Client: What is the target, and where does the binder sit?

Consultant: It is a CpXC domain-containing protein from Formosa maritima, possibly just one domain of it. The binder, a nanobody, sits against a strand and neighbouring loops. Structures and outcomes here are all computed, and none is measured.

Client: The target sequence is: MVKKRITKLETMSKSIIIDFTCPICNNSEKMILFTSVTAPKSQNLKEKLLNNELNMFNCTTCKSSCKIEVPILYHDINKQFAIWYSMNKSFVPAPPLNRHYLFNAKVVNDLQILKMEILLLENQILTIENKPKDEL

The starting nanobody, our initial baseline, is: DVQLQASGGGSVQAGGSLRLSCVASQNILSLKEIGWYRQVPGSQRERVALIQPFFSAIAGSVEGRFTISRDNAKNSIYLQMNNLKPEDSAVYYCRAEYGGDYWGQGTQVTVSS

Predicted complex (target, then binder):
């Protein structure tokens, strides 16, 4: 039974449920690990991603905090762009997906650059649509 | 096969700050894990903070006061220790995992009241 309120009907954000073992005390708990954030329907996950709060584990036993730094695919279905976010500069995306814009997704390694790239791509589509026909 | 050189320890008053550095003999991104442990004489080594390619963690006993970071160009990691308390006094060790465990020489941190 899929129990996440980020349902497949309204969003296309991908997640898995993992058994996570706290690296400090070795206690294990289940957590949801997101591997993609899909706009526009996943606004709350977008906010968590950009605030560096996505995939945070807080151990109930030892109170340690763990930031799980998985590559995250930011995917805007309506504007048809995608950006990989990974803090690991050696990250190479898995073999290309079938969609051409996912194949060409840029990899960024910094959260502020991710914010900037999302803004630019959202505005670039609008700018291209409104580009003047006369270029004086 | 990984060599680690830790530095930055010293004596400080409670509430003070210190920054530990650890230089690895190879690229940090090639390691499975690198981080900081500490040990008080007569006790087992305690994990303080660590970095892996896909995850980082900081122990609850130092959460909010210590921060781990890395500089891949310098093959280095750092432990920024703020608001130090006497119970933080220990020998601090840099440890890496790369097909086995590799330990640096310890650096003493002493926090006085």
């Amino acid at each position: 039974m899929v129990k996440k309120r980020i349902t497949k009907l309204e969003t296309m954000s991908k997640s898995i449920i993992i058994d996570f073992t706290c690296p400090i005390c070795n206690n294990s708990e289940k957590m949801i690990l997101f591997t993609s954030v899909t706009a526009p329907k996943s606004q709350n996950l977008k906010e968590k991603l950009l605030n560096n709060e996505l995939n945070m584990f807080n151990c109930t036993t030892c109170k340690s905090s763990c930031k799980i730094e998985v590559p995250i695919l930011y995917h805007d279905i309506n504007k048809q762009f995608a950006i990989w976010y990974s803090m690991n500069k050696s990250f190479v995306p898995a073999p290309p997906l079938n969609r051409h814009y996912l194949f060409n997704a840029k990899v960024v390694n910094d959260l502020q650059i991710l914010k900037m790239e999302i803004l630019l791509l959202e505005n670039q589509i609008l700018t291209i649509e409104n580009k003047p026909k006369d270029e004086l | 096969d990984v060599q680690l050189q830790a530095s930055g320890g010293g004596s400080v008053q409670a509430g003070g700050s210190l920054r530990l550095s650890c230089v690895a003999s190879q690229n940090i991104l090639s390691l499975k894990e690198i981080g900081w442990y500490r040990q008080v004489p007569g006790s087992q080594r305690e994990r303080v903070a660590l970095i892996q390619p896909f995850f980082s963690a900081i122990a609850g006993s130092v959460e909010g006061r210590f921060t781990i970071s890395r500089d891949n160009a310098k093959n280095s990691i750092y432990l920024q220790m703020n608001n130090l308390k006497p119970e933080d006094s220990a020998v601090y060790y840099c440890r890496a995992e790369y097909g086995g465990d590799y330990w640096g020489q310890g650096t003493q941190v002493t926090v006085s009241s």

What holds them together?

Consultant: Numbering each chain sequentially, without an antibody scheme, the binder's CDR2 residues Phe54, Ser56 and Ile58 form backbone hydrogen bonds with target Glu69, Lys67 and Ser65, respectively. Binder Phe55 rests against target Phe20, Pro23 and Ile68, and framework residues add further contacts.

Client: Do the binder substitutions Phe54 to Leu and Ser56 to Gly tend to improve or spoil binding?

Consultant: They are predicted to spoil it. Both original residues pair with the target's backbone, and the Phe54 ring also leans on target Glu69. The mutant has no reliable pose. Glycine's flexibility may loosen the pairing, though the lost ring could also matter.

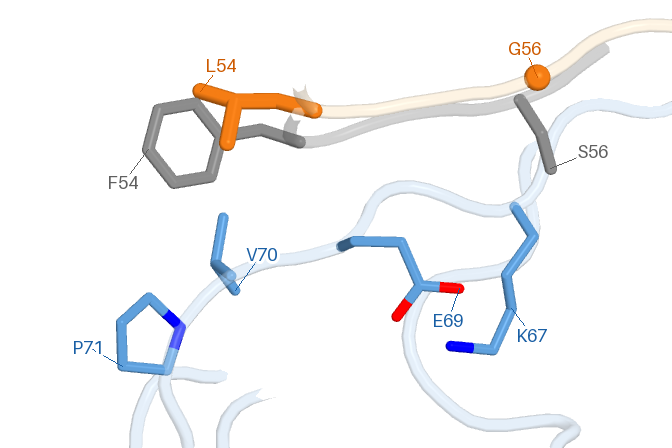
Phe54 to Leu and Ser56 to Gly near target Lys67 and Glu69, with old side chains gray, new ones orange and target residues blue. These views use one predicted model apiece and draw its polar contacts as dashes; the text follows the consensus of the predictions, so the two can differ.

Client: Do Leu29 to His and Ala59 to Tyr compromise recognition?

Consultant: Yes, predicted recognition suffers. Binder Leu29, in CDR1, only grazes target Asn88, while binder Ala59 brushes target Ile24 and Ser64. The mutant finds no convincing placement. Tyrosine may be too bulky there, but such faint contacts explain little.

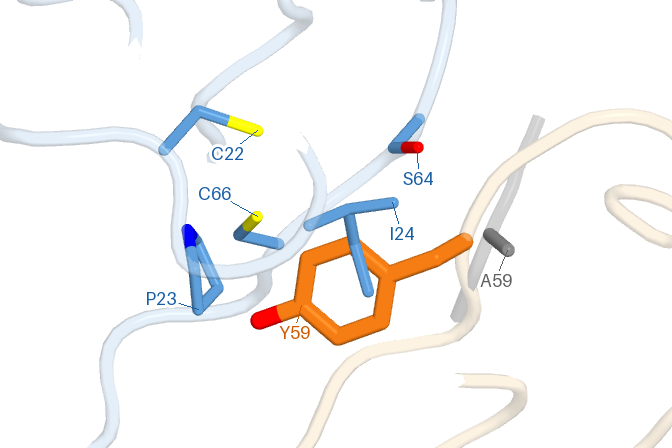
Ala59 to Tyr, overlaid on the baseline pose near target Ile24 and Ser64.

Client: What would you expect from Leu50 to Trp with Ala59 to His?

Consultant: Expect weaker binding, likely. Binder Leu50, in CDR2, lightly touches target Pro23, and Ala59 lies beside target Ile24. With both enlarged, the pose becomes uncertain, perhaps because the rings crowd this target loop.

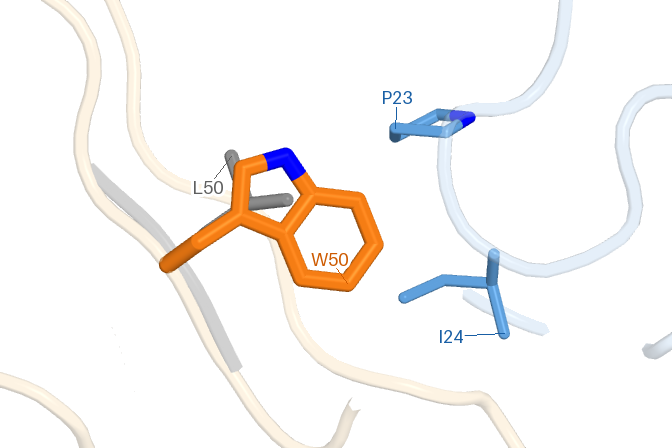
Leu50 to Trp, overlaid on the baseline pose near target Pro23 and Ile24.

Client: Before I order Leu50 to Lys with Ser56 to Ile, do they hurt binding?

Consultant: Yes, predicted binding suffers, and no dependable pose emerges. Lysine would bring a charge near the nonpolar target Pro23, which may be unfavorable. Isoleucine could in principle keep the backbone bond to target Lys67, but its effect cannot be separated out.

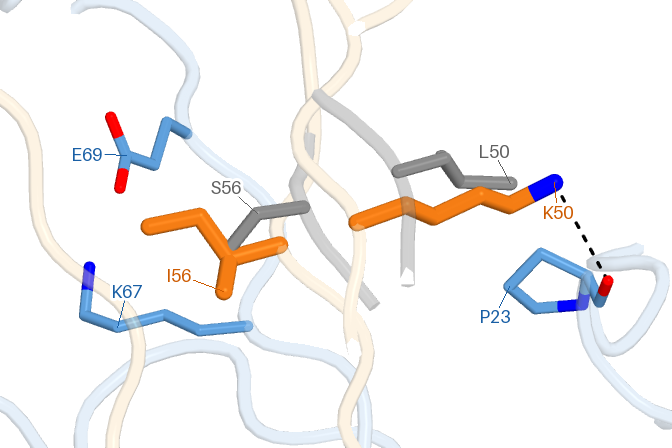
Ser56 to Ile and Leu50 to Lys near target Pro23, Lys67 and Glu69.

Client: Does Leu50 to Ser with Phe55 to Glu improve or spoil binding?

Consultant: It tends to spoil it in the predictions. Binder Phe55 covers the hydrophobic patch of target Phe20, Pro23 and Ile68, with Leu50 at its edge. The mutant has no clear pose. Burying a carboxylate there would plausibly be costly, and serine offers less nonpolar surface than leucine.

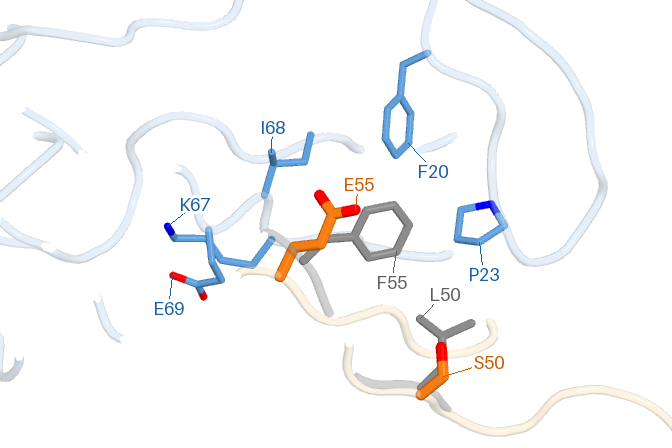
Phe55 to Glu and Leu50 to Ser, overlaid on the baseline pose near target Phe20, Pro23 and Ile68.

Client: Is recognition compromised by Phe55 to Tyr and Ala57 to Asp?

Consultant: Yes, it is predicted to be. Binder Ala57, in CDR2, normally nestles against target Cys66, and the mutant cannot be placed with confidence. Tyrosine only adds a hydroxyl beside the patch, whereas aspartate puts a charge in a close nonpolar contact, so I suspect the aspartate more.

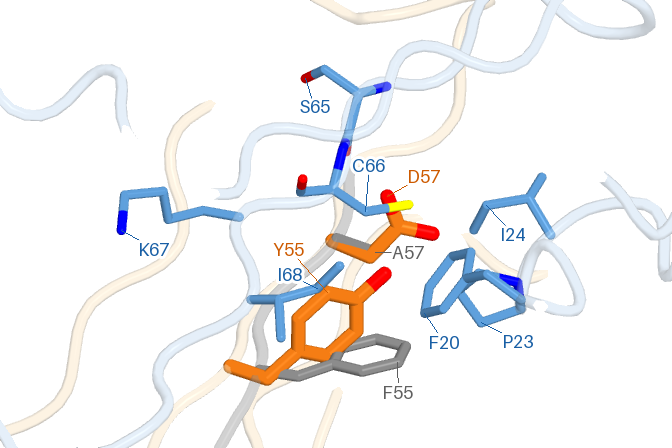
Phe55 to Tyr and Ala57 to Asp, overlaid on the baseline pose near target Phe20, Pro23 and Cys66.

Client: What should I expect with Phe54 to Met and Ala57 to Ile?

Consultant: Probably weaker binding, by prediction. The mutant replaces the ring beside target Glu69 and the methyl against target Cys66, and its pose is unresolved. Both new side chains are nonpolar, so shape may be the problem, possibly too little room for isoleucine. The baseline is still the starting design.

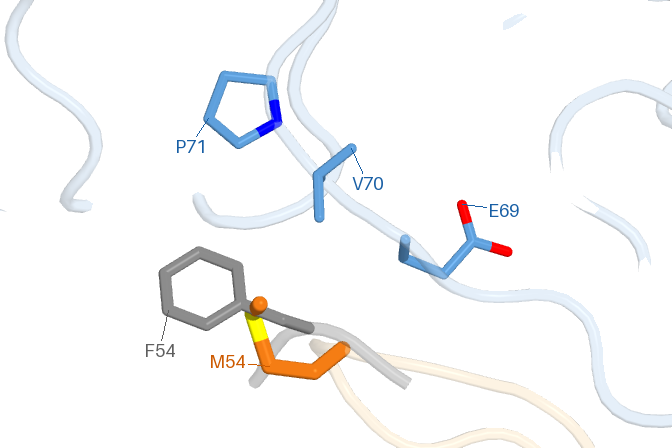
Phe54 to Met near target Glu69, Val70 and Pro71.

Client: Would ordering Phe54 to His with Ser56 to Thr cost me binding?

Consultant: No, the pair is predicted to help, and it becomes the baseline. Binder His54 and Thr56 keep the backbone bonds to target Glu69 and Lys67, although the packing against Glu69 disappears. The contacts don't explain the gain. Threonine's branched side chain favors an extended backbone and may steady the pairing, but neither substitution is tested alone.

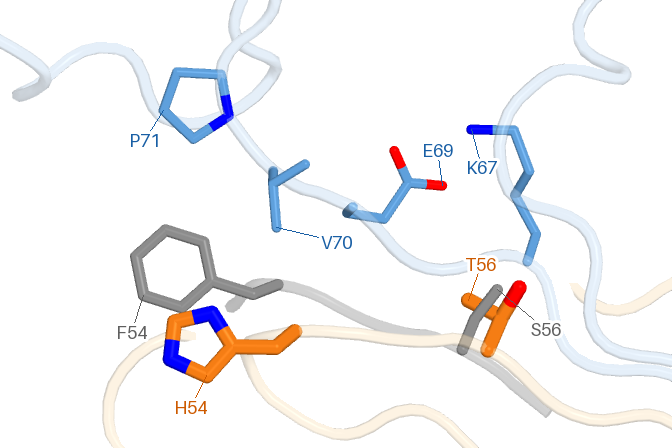
Phe54 to His and Ser56 to Thr near target Lys67 and Glu69.

Client: Do His54 to Asn and Ile58 to Leu tend to improve or spoil things?

Consultant: They spoil predicted binding. The backbone bonds to target Glu69 and Ser65 both survive, so the contacts show no cause. Asparagine and leucine generally favor strands less than the residues they replace, which might weaken the pairing.

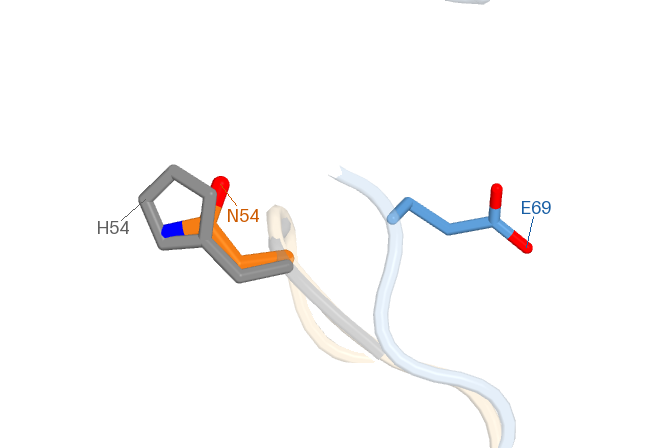
His54 to Asn beside target Glu69.

Client: Does Phe55 to Tyr with Thr56 to Trp compromise recognition?

Consultant: No, predicted recognition is about the same, so the baseline stays. Binder Tyr55 keeps target Pro23 but loses Phe20 and Ile68. Binder Trp56 retains the backbone bond and adds packing against target Met56 and Lys67. The loss and gain may cancel.

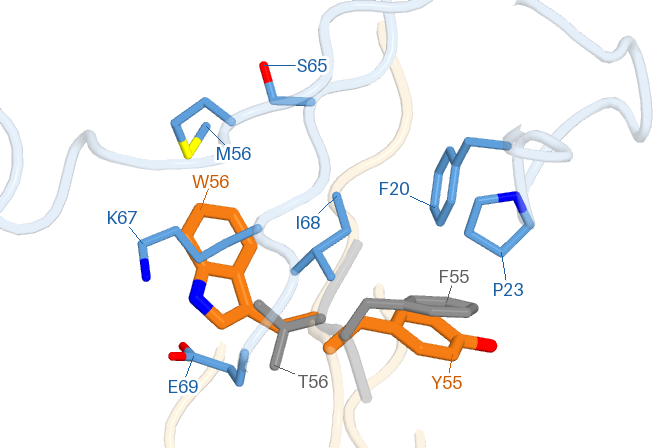
Phe55 to Tyr and Thr56 to Trp near target Phe20, Pro23, Met56 and Lys67.

Client: What would you expect from Phe55 to Trp alone?

Consultant: Expect stronger binding, probably, and this mutant becomes the baseline. Binder Trp55 keeps target Phe20, Pro23 and Ile68 and also reaches Cys66. The broader ring presumably covers the patch better, outweighing the lost contacts of binder Leu50 with target Pro23 and binder Ala57 with target Ile24.

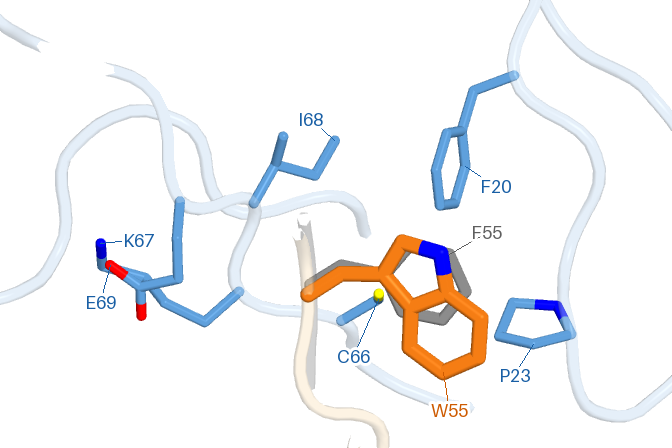
Phe55 to Trp near target Phe20, Pro23, Cys66 and Ile68.

Client: Before Thr56 to Asn and Ile58 to Phe go on the order sheet, do they hurt?

Consultant: Yes, predicted binding suffers badly. The baseline residues pair with target Lys67 and Ser65, while the mutant has no trustworthy pose. Both positions lose a beta-branched side chain, meaning one that forks next to the backbone. That may destabilize the strand, or the phenylalanine may fit poorly.

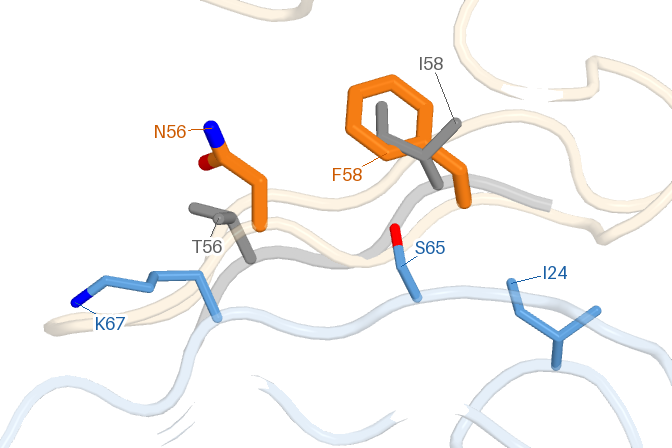
Thr56 to Asn and Ile58 to Phe, overlaid on the baseline pose near target Ser65 and Lys67.

Client: Do His54 to Ile and Trp55 to Val improve or spoil binding?

Consultant: They are predicted to improve it, and both carry into the baseline. Binder Ile54 keeps the backbone bond to target Glu69, while Val55 retains only target Phe20 from tryptophan's four partners. Binder Leu50, Gln52 and Ala57 now meet target Pro23, although binder Glu63 loses its hydrogen bond to target Ser65. Perhaps the two beta-branched residues firm up the strand while the smaller valine lets its neighbours approach. The credit belongs to the pair.

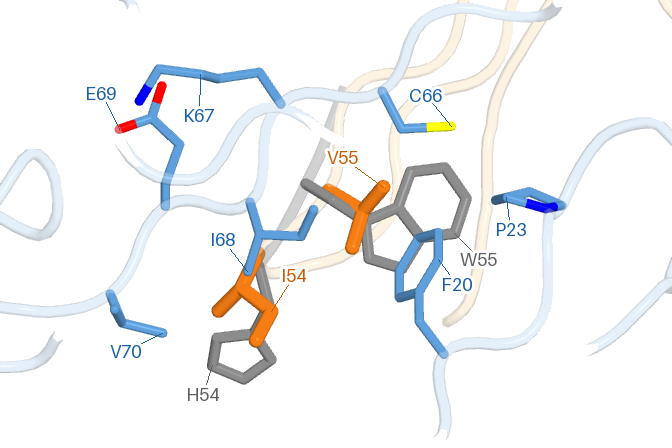
Trp55 to Val and His54 to Ile near target Phe20, Pro23 and Glu69.

Client: Do Thr56 to Pro and Ala57 to Tyr compromise recognition?

Consultant: Yes, severely in the prediction, leaving no credible pose. Binder Thr56 pairs with target Lys67, and proline lacks the backbone NH that strand pairing uses. Binder Ala57 is tucked against target Pro23, Ile24 and Cys66, where tyrosine probably lacks room. Either could be enough.

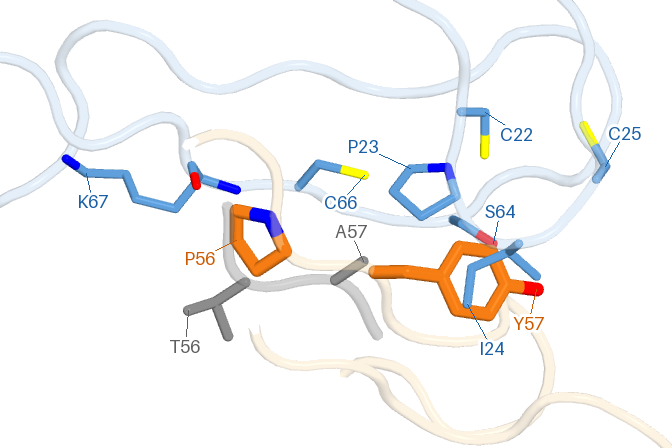
Ala57 to Tyr and Thr56 to Pro, overlaid on the baseline pose near target Pro23, Ile24, Cys66 and Lys67.

Client: What would you expect from Ser30 to Thr?

Consultant: Expect roughly unchanged binding. This binder CDR1 position has no lasting contact with the target as either residue, so the extra methyl presumably has nothing to act on. The baseline keeps serine.

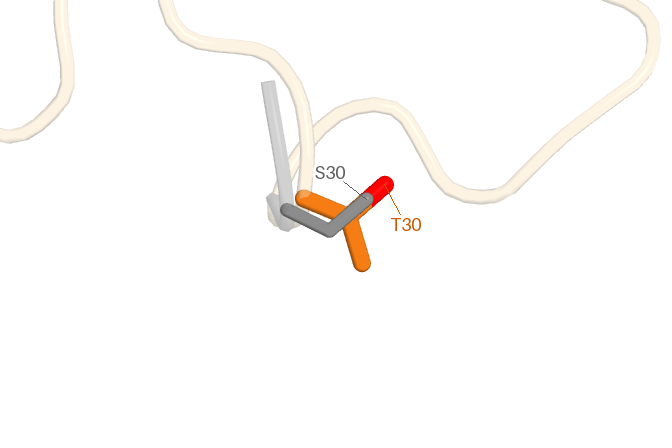
Ser30 to Thr, with no target residue close enough to be drawn.

Client: Which design comes out best overall?

Consultant: The one carrying Phe54 to Ile, Phe55 to Val and Ser56 to Thr. It is predicted to bind far better than the start, with a confidently modelled interface.

Its sequence is: DVQLQASGGGSVQAGGSLRLSCVASQNILSLKEIGWYRQVPGSQRERVALIQPIVTAIAGSVEGRFTISRDNAKNSIYLQMNNLKPEDSAVYYCRAEYGGDYWGQGTQVTVSS

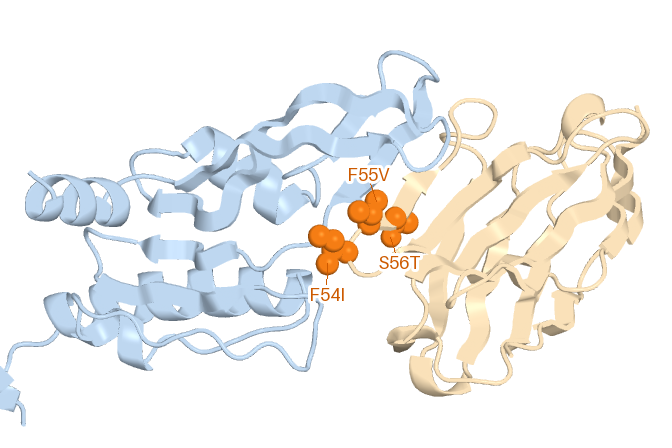
The whole final complex, with the target pale blue, the binder pale orange and side chains that differ from the start as orange spheres.

Client: So what does this target want from a binder?

Consultant: The predictions favor an extended CDR2 whose residues 54, 56 and 58 pair with the backbone of target Glu69, Lys67 and Ser65. Beta-branched Ile, Thr and Ile serve well there, though branching alone is no guarantee, as the Ile56 mutant shows. Binder position 55 suits a hydrophobic side chain facing target Phe20, either Trp for broad coverage or Val alongside Ile54.

Around target Pro23 and Ile24, they favor keeping binder Leu50, Gln52 and the small Ala57 and Ala59. In the framework, Arg47 holds target Ile24, Gly60 hydrogen bonds to target Ser64, and Glu63 rests against target Ser65.

They disfavor charge at binder 50, 55 or 57, bulk at 57 or 59, Gly, Asn or Pro at 56, and Leu or Phe at 58. Those warnings all come from paired substitutions, so each remains an inference.